Client: An asparagine on a strand of the target, a DUF4160 domain-containing protein from Hyphomicrobiales, pairs its backbone with my 89-residue minibinder.

The target is: MPTVLRWGPYRAFFYSNESGEPAHVHVRAGNSEAKFWLHDLSIAVNAGFSAHEIDAILRHLRSHRELLEGKWHEHFGN

The starting binder is: MSKAERFKRKLYATLSRDLKRKYGLEIKELEVEQLGENTFLFTVRFNSPKYYPGSQEVRLKEDGTISFDFIFQDKEGKVRNVKGRIRLN

In silico complex, binder last:
């Protein structure tokens, strides 16, 4: 699971076996994790983050959207 | 009735009431999947096209309750939530 972005307590990464889904990124901090779709930067699944934390995560992901999409294509595309 | 079916029924009643009261939102579809013995995933799709579907992973605690902080998002990116607690056992 390569880390593609780190900030504060958060790590953004891809799971290696998620072919067949639209582009997405996971974010983890401690025992909390959430999944976000990259095409519209919307939350797909939340496991343990508060609304304030999700809002902060989304702000950071939005500022790195092109990087995240590029790394997704590099990891899963040809 | 399975745990997932009991949870879905109670969750629908609570979420439908609270989403309508707090945000004027109606549920189009609620899905519940049991992921493990004490772990569930639920997904809410709204009747409004202004909101994304939202999913939440929750856990059945030893005291027989499931607490949730259901977080969802409108198409403009605004984050919203509804908190609740369901007694399952």
């Amino acid at each position: 699971m390569p880390t593609v972005l780190r900030w504060g307590p958060y790590r953004a990464f891809f799971y290696s076996n998620e072919s067949g889904e639209p582009a997405h990124v996971h974010v983890r901090a401690g025992n909390s994790e959430a999944k976000f779709w990259l095409h519209d930067l919307s939350i797909a699944v939340n496991a343990g983050f508060s609304a304030h934390e999700i809002d902060a995560i989304l702000r950071h992901l939005r500022s790195h959207r092109e990087l995240l999409e590029g790394k997704w294509h590099e990891h899963f595309g040809n | 009735m399975s745990k997932a079916e009991r949870f879905k029924r109670k969750l629908y009643a609570t979420l439908s009431r609270d989403l309508k009261r707090k945000y004027g939102l109606e549920i189009k579809e609620l899905e519940v999947e049991q992921l493990g013995e004490n772990t569930f995933l639920f997904t809410v799709r709204f009747n409004s096209p202004k909101y994304y579907p939202g999913s939440q992973e929750v856990r059945l605690k030893e005291d027989g309750t499931i607490s949730f902080d259901f977080i969802f998002q409108d198409k403009e990116g605004k984050v919203r939530n509804v908190k609740g607690r369901i007694r399952l056992n």

Consultant: That is target N46, whose strand leads through a loop into a helix bearing A51, I54 and D55. All structures and outcomes here are computed predictions, not measurements.

Client: True or false: the binder substitution S55V is predicted to strengthen binding.

Consultant: True, by a wide margin. On the binder's third strand, valine keeps serine's backbone hydrogen bond to target N46, loses that to A44, and probably suits the nonpolar V45 better. Binder Q73 and G77 also gain hydrogen bonds to target L41 and R62. This mutant becomes the running best.

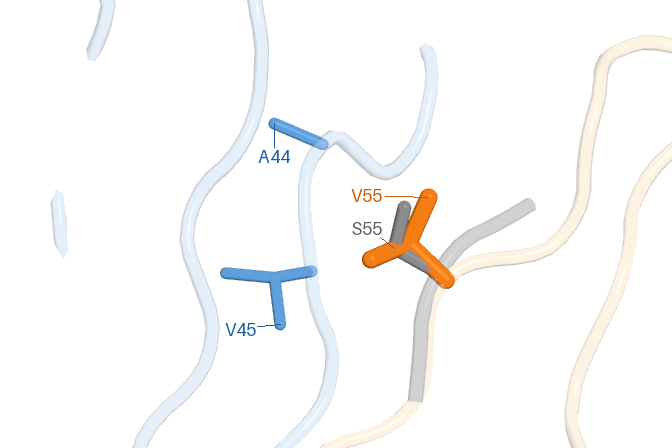
S55V beside target A44 and V45, with the old side chain gray, the new one orange and target residues blue. These views use one predicted model apiece and draw its polar contacts as dashes; the text goes by what most predictions agree on, which may be fewer bonds.

Client: How do Y52K and E57I together alter recognition of the target?

Consultant: Predicted recognition improves. In a binder loop, lysine replaces tyrosine's hydrogen bond to target D40 with a salt bridge. On the third strand, isoleucine keeps glutamate's contacts and adds target V45. Binder Q56 loses its hydrogen bonding to target N46, and Q73 to target L41. Neither substitution can be credited alone, and both carry forward.

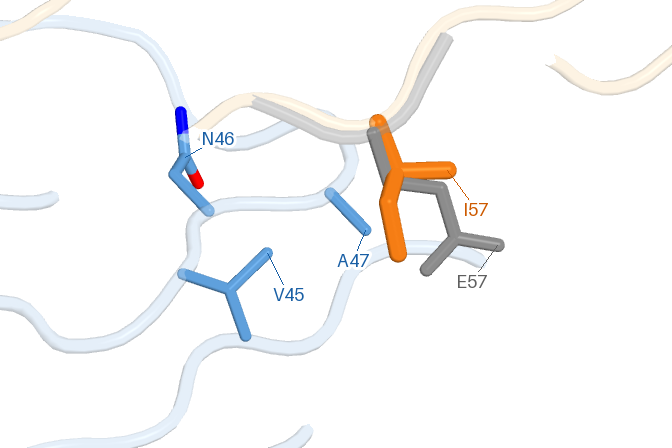
E57I with target V45, N46 and A47.

Client: What consequence does D69N have for binding?

Consultant: Modelled binding becomes much weaker. Aspartate on the binder's fourth strand hydrogen-bonds to the backbone of target A51, whereas asparagine only grazes that area. A negative charge may suit the start of the target helix, where backbone NH groups are exposed.

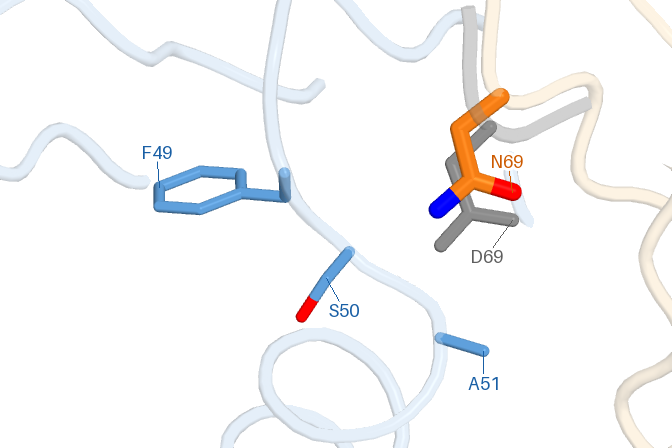
D69N with target F49, S50 and A51.

Client: True or false: V79R strengthens predicted binding.

Consultant: False; it gets far weaker. Valine on the binder's fifth strand rests against target A51 and D55. Arginine forms a salt bridge with D55 and reaches target L58, but leaves A51 and approaches the target's positively charged R62. Poor fit or repulsion could be responsible.

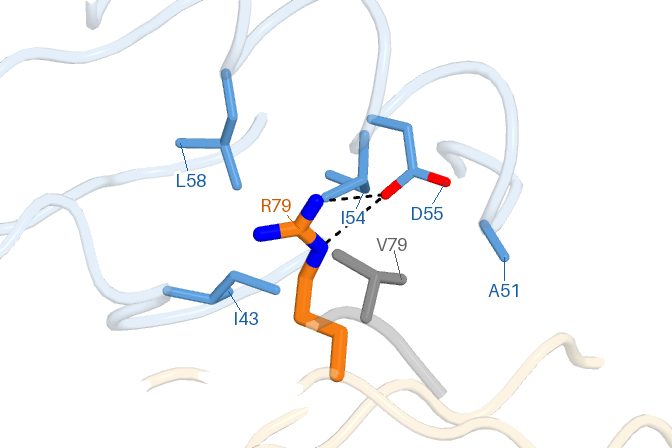
V79R with target I43, A51, I54, D55 and L58.

Client: How does I71V alter recognition?

Consultant: Computed recognition improves. This fourth-strand residue stays against target A51 and I54 but lets go of S50, while binder Q73 regains its hydrogen bond to target L41. The smaller side chain may sit more comfortably. V71 joins the running best.

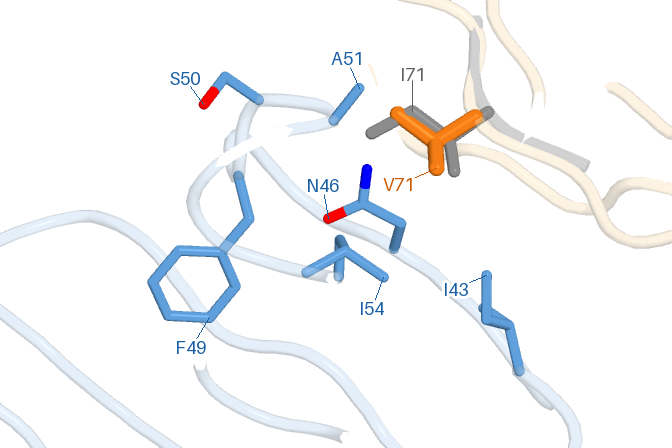
I71V with target residues including S50, A51 and I54.

Client: What does V55W do to binding?

Consultant: Predicted binding becomes weaker. Tryptophan retains valine's contacts with target V45 and N46 and adds A44, so the contacts don't explain the decline. Its double ring may be too bulky.

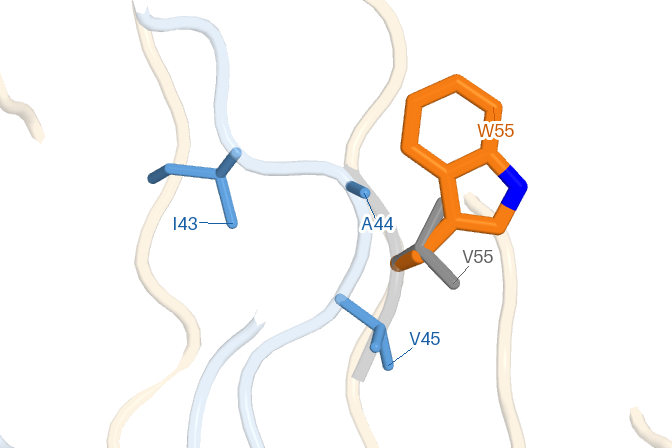
V55W with target I43, A44 and V45.

Client: True or false: V79K is expected to strengthen binding.

Consultant: False; it weakens sharply. Like arginine, lysine pairs with target D55 but abandons A51. Hydrogen bonds to target L41 and R62 also disappear. Both mutants suggest that a salt bridge here cannot replace valine's compact fit.

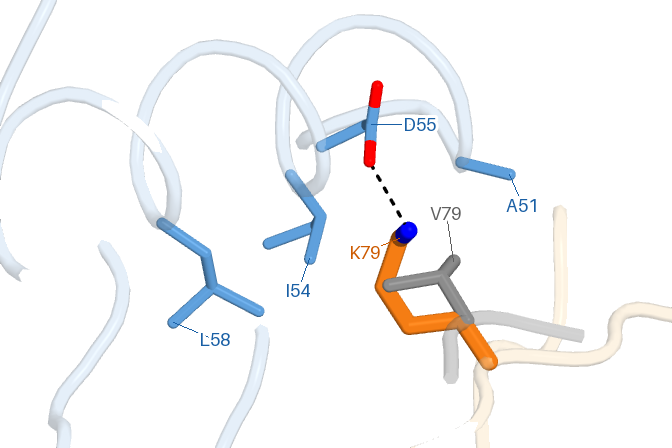
V79K with target A51, I54, D55 and L58.

Client: How does Q73D change recognition?

Consultant: Modelled recognition worsens. Glutamine on the binder's fourth strand hydrogen-bonds to the backbones of target L41 and I43. Aspartate keeps the I43 bond but loses L41, plausibly because it is shorter and lacks glutamine's donor group.

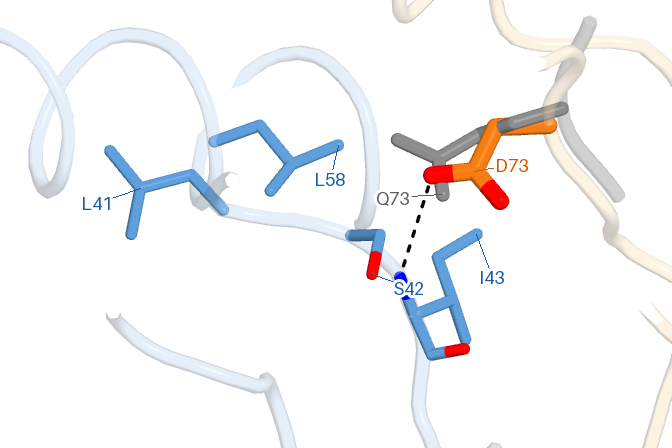
Q73D with target L41, S42, I43 and L58.

Client: What consequence do Q56H and Q73Y have together?

Consultant: Predicted binding becomes much weaker. Histidine lies against target N46, as glutamine does. Tyrosine adds contact with target S42 and L58 and keeps the L41 hydrogen bond, but loses that to I43. Binder G77 also loses its bond to target R62. Either substitution could be to blame.

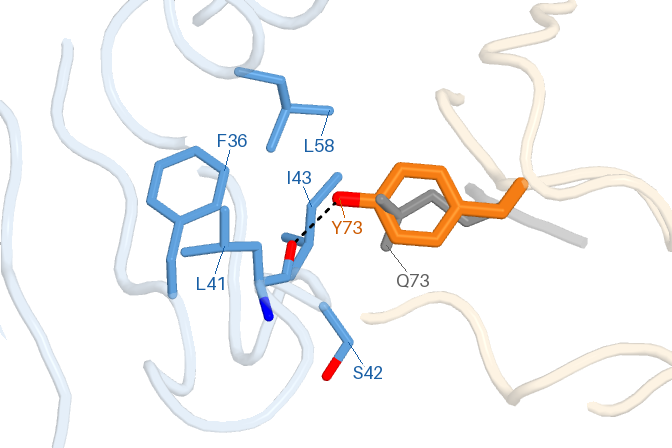
Q73Y with target F36, L41, S42, I43 and L58.

Client: True or false: V71M improves computed binding.

Consultant: False; it falls steeply. Valine nestles against target A51 and I54, but the methionine mutant cannot be placed reliably, so its contacts are unknown. Limited room would fit valine's advantage over isoleucine too.

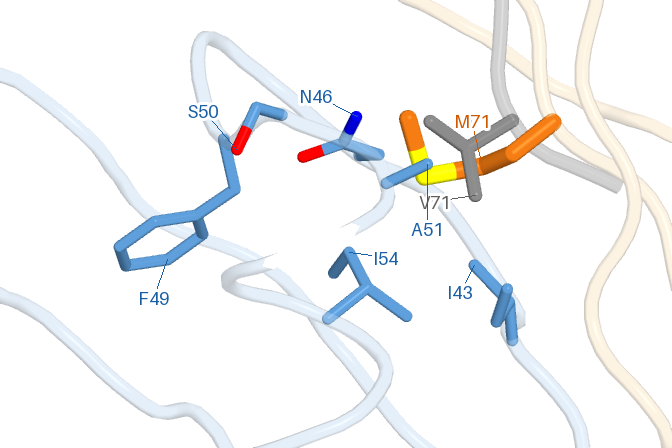
V71M with target residues including I43, A51 and I54.

Client: How does D69L affect recognition?

Consultant: Predicted recognition worsens greatly. Leucine still touches target S50, but its side chain cannot hydrogen-bond to the A51 backbone. Asparagine loses that same bond, which suggests it matters.

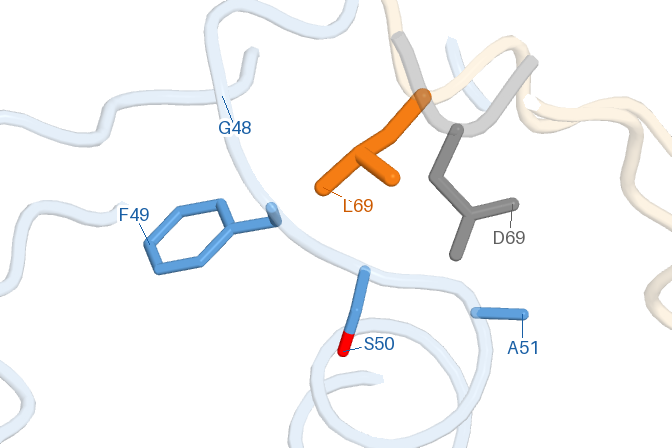
D69L with target G48, F49, S50 and A51.

Client: What follows from combining K52L and F72H?

Consultant: Binding is expected to weaken. Leucine gives up the salt bridge to target D40 and merely brushes S42. On the fourth strand, phenylalanine's faint touch on target I43 gives way to a histidine with no lasting contact. Their effects can't be separated.

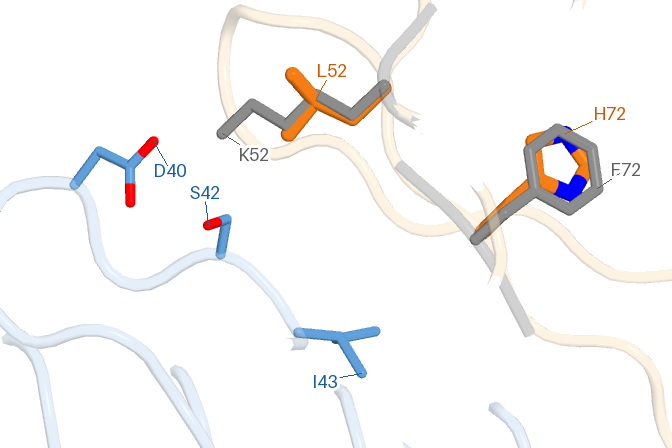
K52L and F72H with target D40, S42 and I43.

Client: True or false: F72P strengthens modelled binding.

Consultant: False; it gets weaker. Only a marginal contact with target I43 is lost. Proline lacks a backbone NH and may distort the strand carrying binder V71 and Q73.

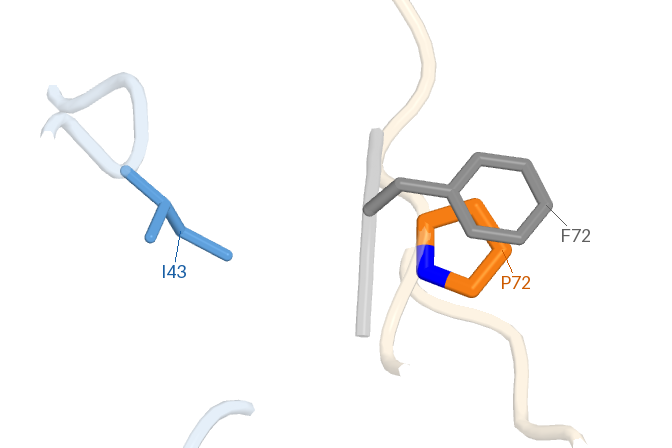
F72P with target I43.

Client: How does K52Q alter recognition?

Consultant: Predicted recognition is essentially unchanged. Glutamine stays against target S42 without the salt bridge to D40, so that bridge appears dispensable. The running best keeps lysine.

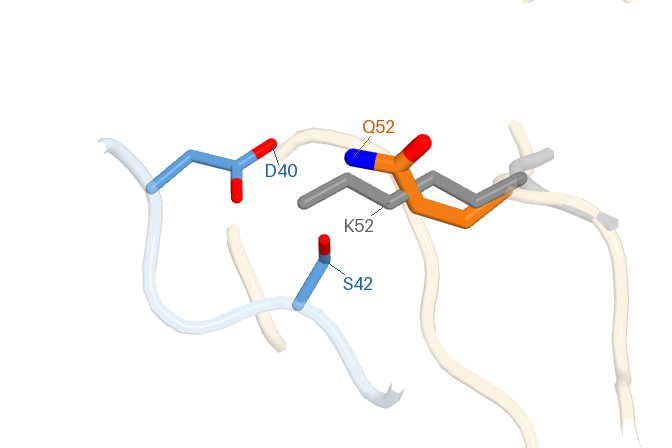
K52Q with target D40 and S42.

Client: What consequence does K20L have?

Consultant: Computed binding becomes far weaker. Neither residue, on the binder's first helix, makes sustained contact with the target. Elsewhere, contacts with target S42 and R62 vanish and a backbone bond to A44 appears. The effect may be indirect; the contacts leave it unclear.

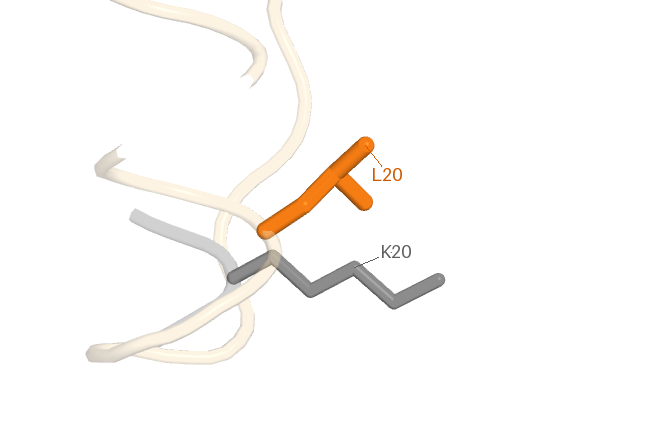
K20L with the old binder laid onto the new pose and no target residue near enough to draw.

Client: True or false: V55F is predicted to strengthen binding.

Consultant: False; it stays about level. Phenylalanine keeps valine's contacts with target V45 and N46 and adds A44. The position seems to accept a nonpolar group this large, though tryptophan fares worse. Valine stays.

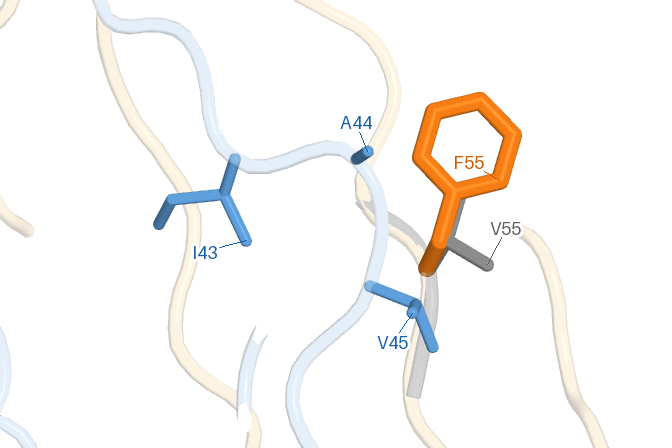
V55F with target I43, A44 and V45.

Client: How does I57Q alter recognition?

Consultant: Modelled recognition is about the same. Glutamine loses contact with target V45 but keeps A47 and the backbone bond to N46. Since K52Q is also neutral, the earlier paired gain may owe more to removing tyrosine or glutamate than to their replacements. Isoleucine stays.

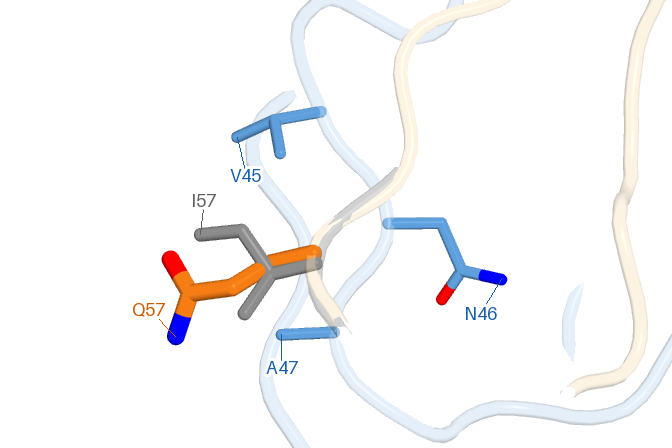
I57Q with target V45, N46 and A47.

Client: Which design comes out best overall?

Consultant: The mutant with Y52K, S55V, E57I and I71V. It is predicted to bind far better than the start, with a confidently modelled interface.

Its sequence is: MSKAERFKRKLYATLSRDLKRKYGLEIKELEVEQLGENTFLFTVRFNSPKYKPGVQIVRLKEDGTISFDFVFQDKEGKVRNVKGRIRLN

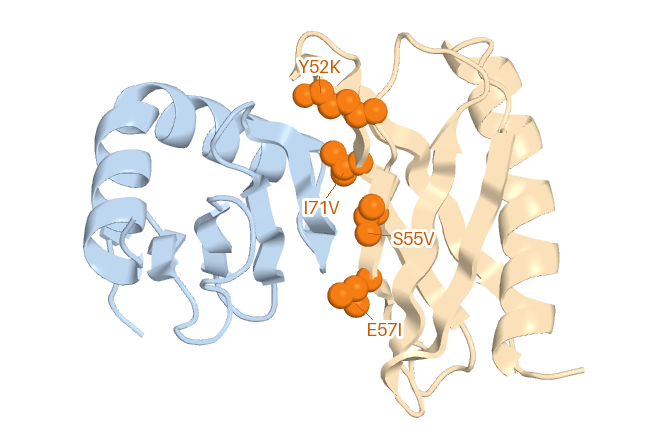
The whole final complex, with the target pale blue, the binder pale orange and side chains that differ from the start as orange spheres.

Client: So what does this target want from a binder?

Consultant: The predictions favor a strand that pairs with target N46 through binder positions 55 and 57, with valine or phenylalanine at 55 against target V45. At the target helix, they favor binder D69 bonding to the A51 backbone and compact valines at 71 and 79. Binder Q73 suits the backbone of target L41 and I43. Binder positions 52 and 57 are more forgiving, each accepting glutamine.

In the binder, they argue against serine or tryptophan at 55, uncharged replacements at 69, longer side chains at 71, proline at 72, aspartate at 73 and long positive residues at 79. They also favor keeping K20, although it lies away from the interface.